Biochemist: The target is a methylated-DNA--[protein]-cysteine S-methyltransferase from a Patescibacteria bacterium: MNRFQYRVLKLTSEIPKGSITTYKILAEKLGTKAYKAVGSALKNNPTPIIIPCHRVVKSNGELGGFSSKVYRKEDLLREEGIEIKNNKIINFKERVYRF

The starting nanobody, numbered sequentially rather than by an antibody scheme, is: EVQLQASGGGLVQAGGSLRLSCAASGRTSRIQIVAWFRQAPGKEREFVTAIVWELDVTSYTDSVKGRFTISRDNAKNTVYLEMNSLKPEDTAVYYCATVLKNKVTNSESPNDYDYWGQGTQVTVSS

Predicted structure:
Amino acid sequence: MNRFQYRVLKLTSEIPKGSITTYKILAEKLGTKAYKAVGSALKNNPTPIIIPCHRVVKSNGELGGFSSKVYRKEDLLREEGIEIKNNKIINFKERVYRF
Amino acid sequence: EVQLQASGGGLVQAGGSLRLSCAASGRTSRIQIVAWFRQAPGKEREFVTAIVWELDVTSYTDSVKGRFTISRDNAKNTVYLEMNSLKPEDTAVYYCATVLKNKVTNSESPNDYDYWGQGTQVTVSS
Repeated sequence: MNRFQYRVLKLTSEIPKGSITTYKILAEKLGTKAYKAVGSALKNNPTPIIIPCHRVVKSNGELGGFSSKVYRKEDLLREEGIEIKNNKIINFKERVYRF
Repeated sequence: EVQLQASGGGLVQAGGSLRLSCAASGRTSRIQIVAWFRQAPGKEREFVTAIVWELDVTSYTDSVKGRFTISRDNAKNTVYLEMNSLKPEDTAVYYCATVLKNKVTNSESPNDYDYWGQGTQVTVSS
């Protein structure tokens, strides 16, 4: 994988079970405003679950995309105890992990 | 094509330690994830731990967290499982497994792994 994707996925691996972060927070931690590139790197994650790209959501609390055909992002988050209503994280501010 | 050889099993008293090895050969540059699974008599094969090769990221089933450690030695193309504070419930045949790059993989699902080593027996006596 390329250097940028490596950095994105490595940071994503730090997000604890039961927490989420945002594309913006990830990008800022990497010192970039390339939000699309961060999103693309997460979409192309070859090892979902162990690299928990499902824990990265939009700044407004909406889930955002998830590329797996087999797993649903909301199901993975709910298994971790995260409540979701109308495609939004319940108690979003309490769930946000900052690196 | 990748071949895996698991070794290091044995008989140990409860509270003891063992180190398992999983040596990989063949197209090892293509390895994406290596995992350990175990199968106790009369039970299905269950996930124990995995390591993502390029990232050195690990995951553990809850019952082994804090007691087991997975690691890798790139020079030897070998994955290790250090098992400490062993319990009778850890008694099983332990298998290492891998999948190569270009496959989206649930690390905890045995069905997602394409290459399996022969098992090594771990027996923990009371």

How does it sit?

Structural biologist: All structures and binding effects here come from calculation, not experiment. In CDR2, the binder's Leu55 nestles among the target's Met1, Tyr6, Leu9 and Ile51, while Val52 and Ser59 meet target Ile50. CDR1 rests on target Thr47, and CDR3 runs along target Pro46, Pro48, Ile50 and Tyr71.

Biochemist: The first step mutates the binder's Asp56 to Gly and Val57 to Thr, in CDR2. Asp56 grazes target Lys10, and Val57 lies against Ser13 and Ile51.

Structural biologist: Predicted affinity is lower. Gly56 makes no lasting contact, and Thr57 keeps Ile51 but loses Ser13. A hydroxyl may suit this partly nonpolar spot less than a methyl, though either mutation could be responsible.

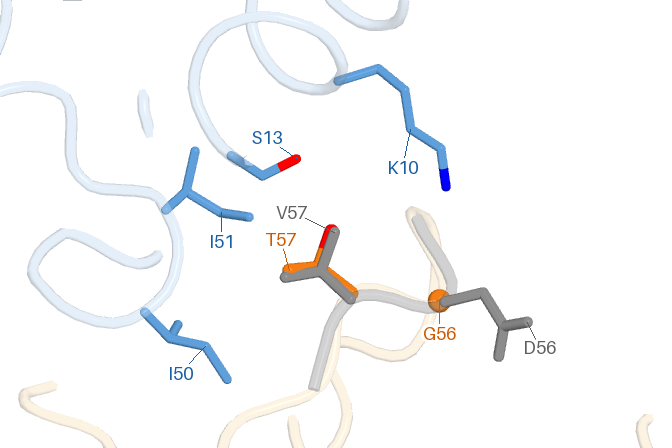
Val57 to Thr and Asp56 to Gly near target Lys10, Ser13 and Ile51, with old side chains gray, new ones orange and target residues blue. The close-ups each come from a single predicted structure, whose polar contacts are dashed; the text follows the consensus of the predictions, so the two can differ.

Biochemist: Back on the starting design, what about Val52 to Ile and Asn106 to Lys? Val52 touches target Ile50, and Asn106, in CDR3, hydrogen-bonds to Tyr71.

Structural biologist: Predicted binding is much weaker. Ile52 adds target Thr47 and Ile51, and Lys106 reaches Ile49, but the hydrogen bond to Tyr71 disappears, as does the backbone bond from binder Thr105 to Pro46. The extra packing probably cannot replace them.

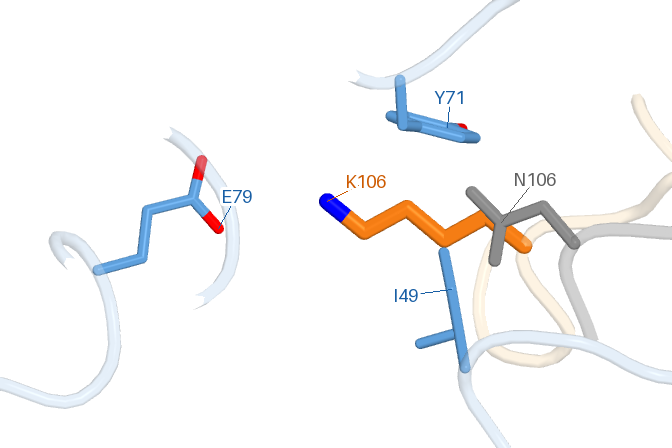
Asn106 to Lys, with target Ile49, Tyr71 and Glu79.

Biochemist: Next come Leu55 to Val and Ser59 to Pro. Besides its packing, Leu55 hydrogen-bonds through its backbone to target Lys10; Ser59 touches Ile50.

Structural biologist: The pair is predicted to destabilize the complex greatly. Val55 keeps its packing partners, but the Lys10 bond shifts to binder Asp56, and Pro59 leaves Ile50. Valine may underfill the site, or proline may distort the strand.

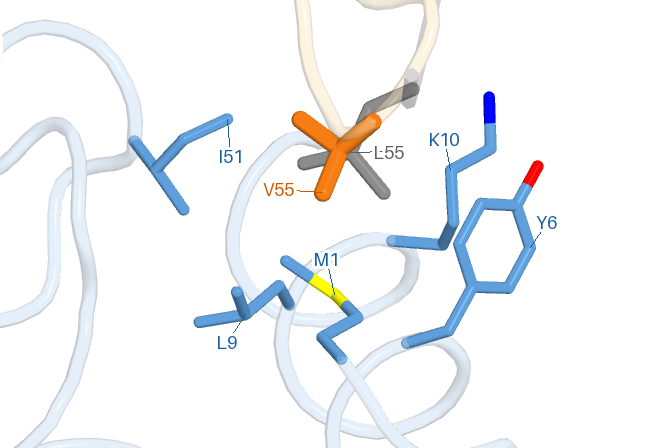
Leu55 to Val amid target Met1, Tyr6, Leu9, Lys10 and Ile51.

Biochemist: And Val57 to Met with Asp112 to Lys? Val57 meets target Ser13 and Ile51, while Asp112, in CDR3, only skims Tyr71.

Structural biologist: That is computed to be strongly unfavorable. The nanobody has no reliable predicted placement, so there are no contacts to explain it.

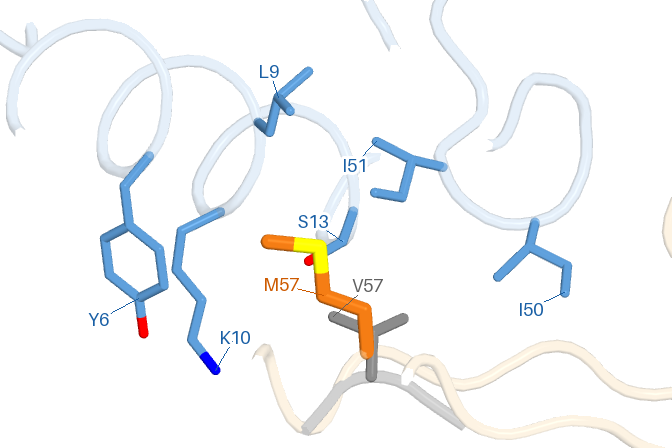
Val57 to Met near target Lys10, Ser13 and Ile51.

Biochemist: Now Thr105 to Asp and Asp114 to Glu, both in CDR3. Thr105 shares a backbone hydrogen bond with target Pro46; Asp114 has no regular partner.

Structural biologist: Predicted affinity is higher, making this the best design so far. Asp105 hydrogen-bonds to target Ser68 and lies against Val70 and Tyr71. Binder Lys103 now meets Pro46, Pro48 and the Ser67 backbone, while Val104 leaves Pro48. Glu114 stays clear, so I suspect the carboxylate at 105 anchors a rearranged loop, but it is not tested alone.

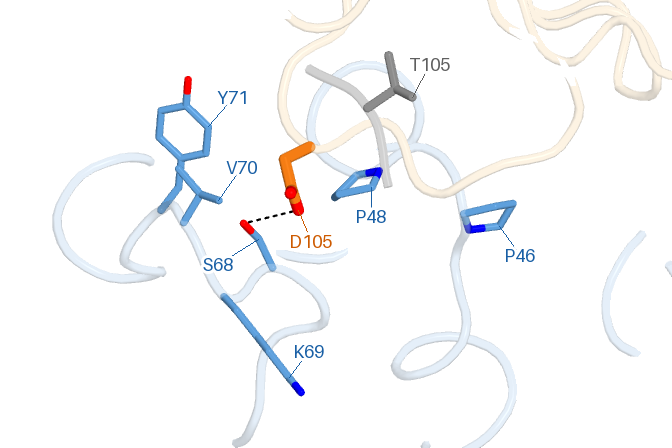
Thr105 to Asp beside target Ser68, Lys69, Val70 and Tyr71.

Biochemist: Building on that, take Gln32 to Arg in CDR1 and Asn102 to Arg in CDR3. Gln32 rests on target Pro46 and Thr47; Asn102 brushes Pro46.

Structural biologist: Predicted binding is essentially unchanged, and neither mutation is kept. The arginines repeat the old contacts. Elsewhere, a salt bridge forms between binder Asp62 and target Lys17 while some packing is lost, so the changes may cancel.

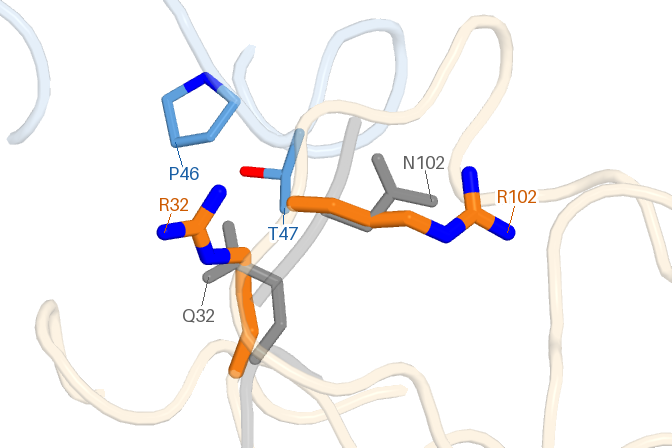
Gln32 to Arg and Asn102 to Arg, with target Pro46 and Thr47.

Biochemist: What about Asp56 to Gly again, with Lys103 to Arg? Asp56 grazes target Lys10; Lys103 contacts Pro46, Pro48 and the Ser67 backbone.

Structural biologist: This is expected to enhance affinity, and both mutations carry forward. Arg103 gives up Pro46 but hydrogen-bonds to the backbones of both Asn45 and Ser67. Its guanidinium offers more donors than lysine's amine, plausibly bridging these target loops. Gly56 has no stable contact, and its share is unknown.

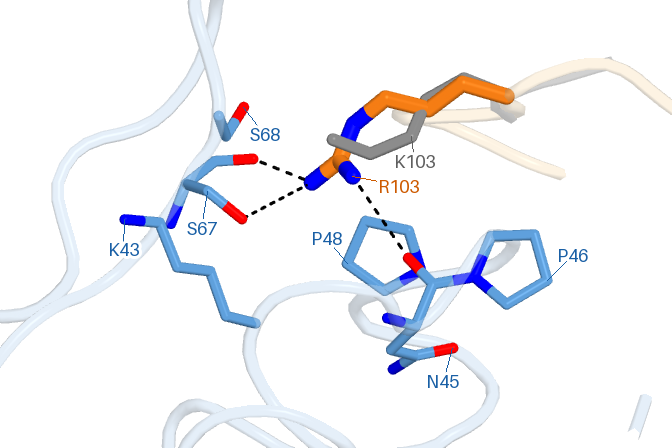
Lys103 to Arg among target Asn45, Pro46, Pro48 and Ser67.

Biochemist: Then Ile33 to Trp in CDR1 and Ala50 to Gly in CDR2. Both old residues just reach target Ile50.

Structural biologist: Predicted affinity falls sharply. Trp33 covers target Thr47 and Ile50, and Gly50 has no steady partner. Meanwhile, binder Val52 loses Ile50, and Glu54 and Leu55 lose packing against Met1. The bulky indole may pry CDR2 away, or glycine may loosen its base.

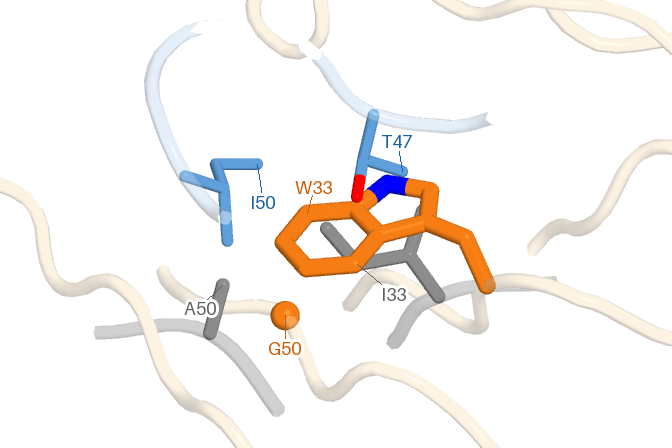
Ile33 to Trp and Ala50 to Gly, with target Thr47 and Ile50.

Biochemist: Suppose Gln32 goes to Arg and Asp105 to Ile. Gln32 touches target Pro46 and Thr47; Asp105 hydrogen-bonds to Ser68 and meets Tyr71.

Structural biologist: Predicted binding is far weaker. Arg32 only skims Pro46, Ile105 moves to Thr47, and binder Arg103 loses its hydrogen bonds. Arg32 appeared tolerable earlier, so the likelier cause is isoleucine, whose side chain cannot hydrogen-bond.

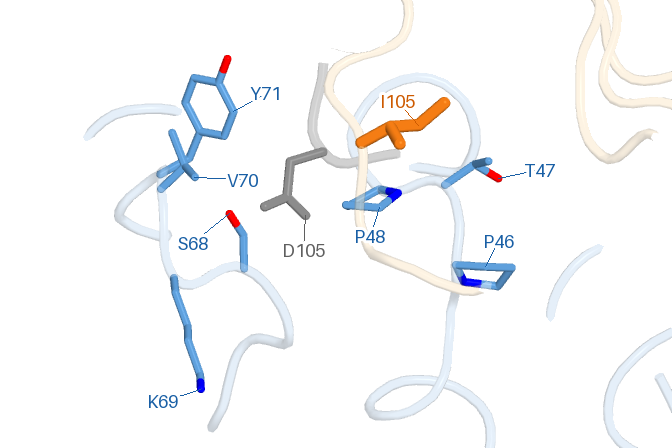
Asp105 to Ile, with target Thr47, Ser68 and Tyr71.

Biochemist: How about Leu55 to Phe, with Arg103 back to Lys? Leu55 sits among target Met1, Tyr6, Leu9, Lys10 and Ile51; Arg103 links Asn45 and Ser67.

Structural biologist: That is computed to be highly unfavorable. Phe55 keeps the same neighbors but loses the Lys10 hydrogen bond, binder Glu54 loses its bond to Met1, and Lys103 misses Asn45. A rigid ring may fit poorly, compounding the loss at 103.

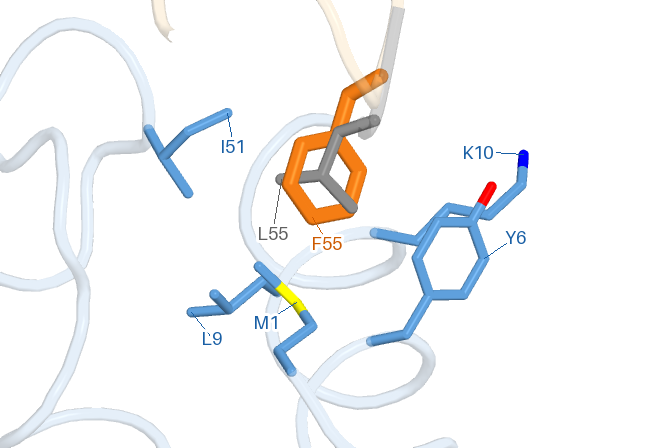
Leu55 to Phe amid target Met1, Tyr6, Leu9, Lys10 and Ile51.

Biochemist: Another step changes Ser59 to Tyr and, in CDR3, Ser107 to Thr. Both serines touch target Ile50.

Structural biologist: These are expected to reduce affinity substantially. Both still touch Ile50, but binder Val52 loses Ile51 and Asp105 loses Tyr71. Added bulk around Ile50 may push the neighboring loops out of place.

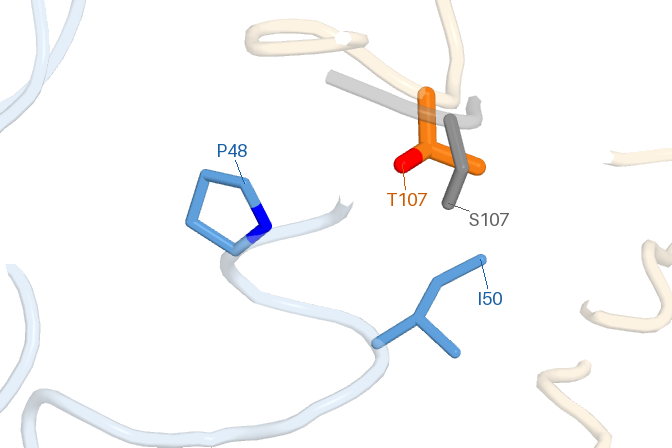
Ser107 to Thr beside target Pro48 and Ile50.

Biochemist: And Glu54 to Gln with Leu55 to His? Glu54 lies against target Met1 and hydrogen-bonds to its backbone; Leu55 occupies the adjoining hydrophobic patch.

Structural biologist: Predicted affinity is much lower. Gln54 only brushes Met1 and Tyr6, while His55 keeps most of leucine's contacts. Glutamate's charge may matter near the target's amino terminus, and a polar imidazole probably suits the patch poorly.

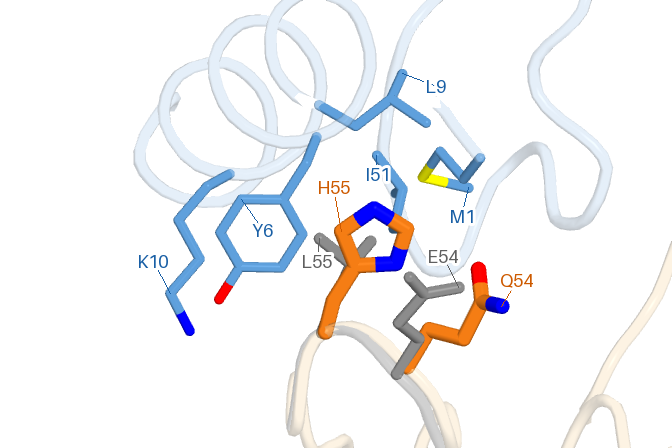
Leu55 to His and Glu54 to Gln near target Met1, Tyr6, Leu9 and Ile51.

Biochemist: Consider Ile33 to Tyr and Asn106 to Trp. Ile33 grazes target Ile50, and Asn106 hydrogen-bonds to Tyr71.

Structural biologist: They are predicted to destabilize the complex severely, and no dependable binding arrangement emerges. Crowding by the rings is possible, but only a guess.

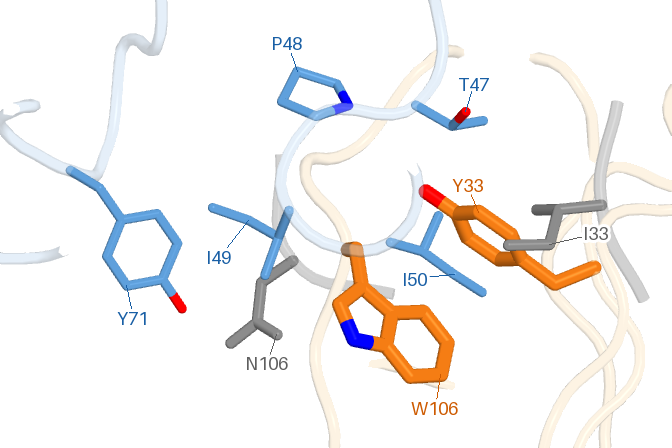
Asn106 to Trp and Ile33 to Tyr, with target Thr47, Ile50 and Tyr71.

Biochemist: What of Asn102 to Lys and Asp112 to Ser? Asn102 brushes target Pro46, and Asp112 now has no consistent contact.

Structural biologist: Predicted binding is stronger, so this becomes the best design so far. Lys102 still only brushes Pro46, Ser112 stays clear, and binder Ile33 gains target Thr47. The contacts do little to explain the gain.

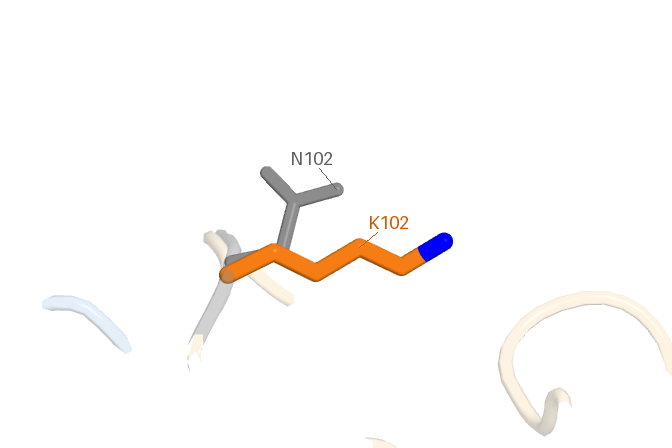
Asn102 to Lys, with no target residue close enough to be drawn.

Biochemist: From there, take Glu54 to Gly and Asp105 to Tyr. Glu54 holds target Met1. Asp105 hydrogen-bonds to Ser68 and the Lys69 backbone, and touches Pro48, Val70 and Tyr71.

Structural biologist: The combination is computed to be unfavorable. Gly54 lets go of Met1. Tyr105 reaches Phe66 and hydrogen-bonds to the Ser67 backbone, while binder Arg103 trades its Asn45 and Ser67 bonds for one to Lys43. Tyrosine may be competing with arginine.

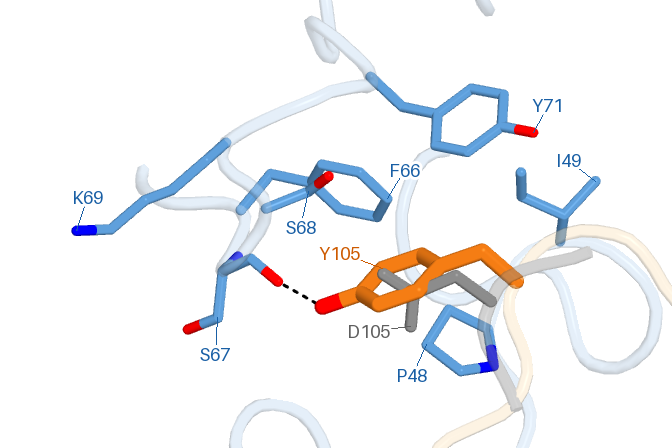
Asp105 to Tyr among target Pro48, Phe66, Ser67, Ser68 and Tyr71.

Biochemist: And Leu55 to Tyr with Arg103 to Met? Leu55 fills the patch by target Tyr6 and Leu9; Arg103 bonds to the Asn45 and Ser67 backbones.

Structural biologist: Predicted affinity drops steeply. Met103 touches Pro46, Pro48 and Ser67 but cannot donate arginine's hydrogen bonds. Tyr55 keeps most contacts, yet binder Glu54 loses its Met1 bond, as with Phe55. Both mutations may contribute.

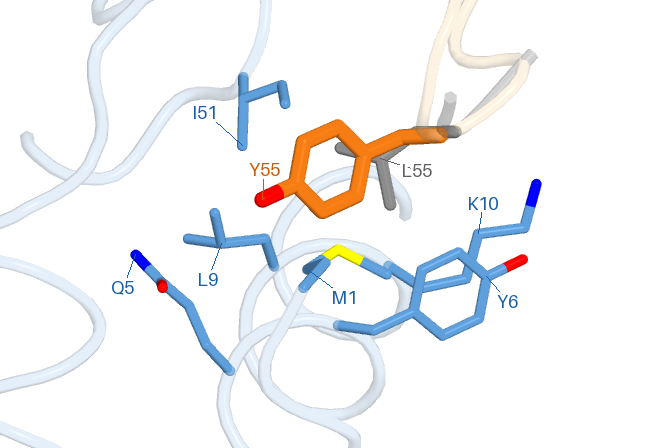
Leu55 to Tyr amid target Met1, Tyr6, Leu9, Lys10 and Ile51.

Biochemist: What happens with Glu54 to Ile and Leu55 to Lys? Glu54 holds target Met1, and Leu55 sits in the hydrophobic patch.

Structural biologist: This is expected to reduce affinity greatly. Ile54 takes over the patch, Lys55 makes just a backbone hydrogen bond to Tyr6, and binder Val57 loses Ser13 and Ile51. CDR2 seemingly shifts to bury isoleucine instead of a charge.

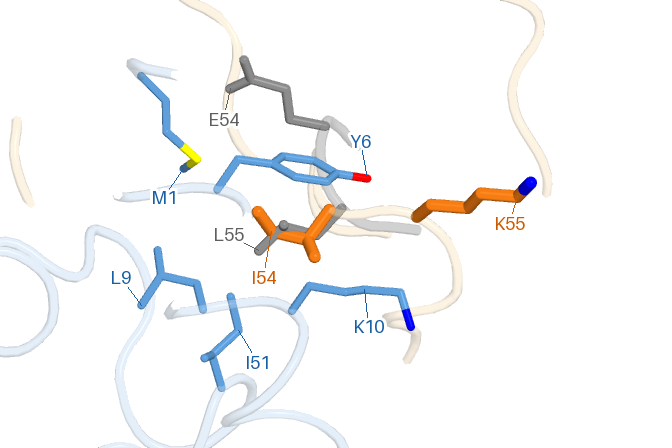
Glu54 to Ile and Leu55 to Lys near target Met1, Tyr6, Leu9 and Ile51.

Biochemist: Which design comes out best overall?

Structural biologist: The one carrying Asp56 to Gly, Asn102 to Lys, Lys103 to Arg, Thr105 to Asp, Asp112 to Ser and Asp114 to Glu. Its predicted binding is far stronger than the starting design's, with a confidently modelled interface.

Its sequence is: EVQLQASGGGLVQAGGSLRLSCAASGRTSRIQIVAWFRQAPGKEREFVTAIVWELGVTSYTDSVKGRFTISRDNAKNTVYLEMNSLKPEDTAVYYCATVLKKRVDNSESPNSYEYWGQGTQVTVSS

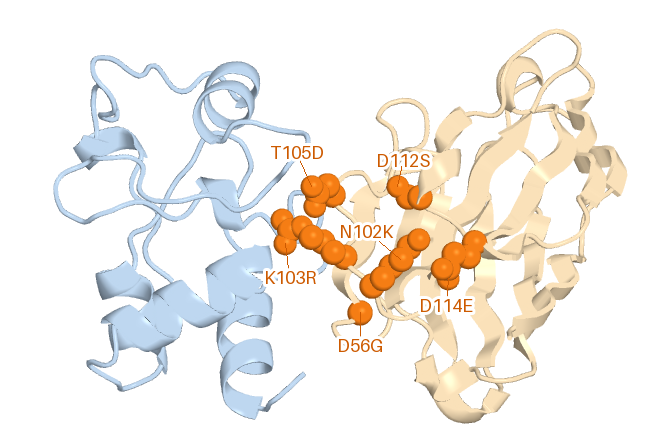
The final complex, with the target pale blue, the binder pale orange and side chains differing from the start as orange spheres.

Biochemist: So what does this target want from a binder?

Structural biologist: The mutations come in pairs, so individual preferences are inferences. In CDR2, the predictions favor a hydrophobic, aliphatic Leu55 in the patch formed by target Met1, Tyr6, Leu9 and Ile51, flanked by acidic Glu54 and compact Val57. In CDR3, they favor hydrogen-bonding side chains: Arg103 donating to the target's Asn45 and Ser67 backbones, Asp105 engaging Ser68 and Lys69, and Asn106 meeting Tyr71. Around target Thr47 and Ile50, they favor keeping the binder's modestly sized Ile33, Val52, Ser59 and Ser107. They argue against rings at binder positions 33, 55 and 59, a charge at 55, and trading CDR3's hydrogen bonds for nonpolar contact.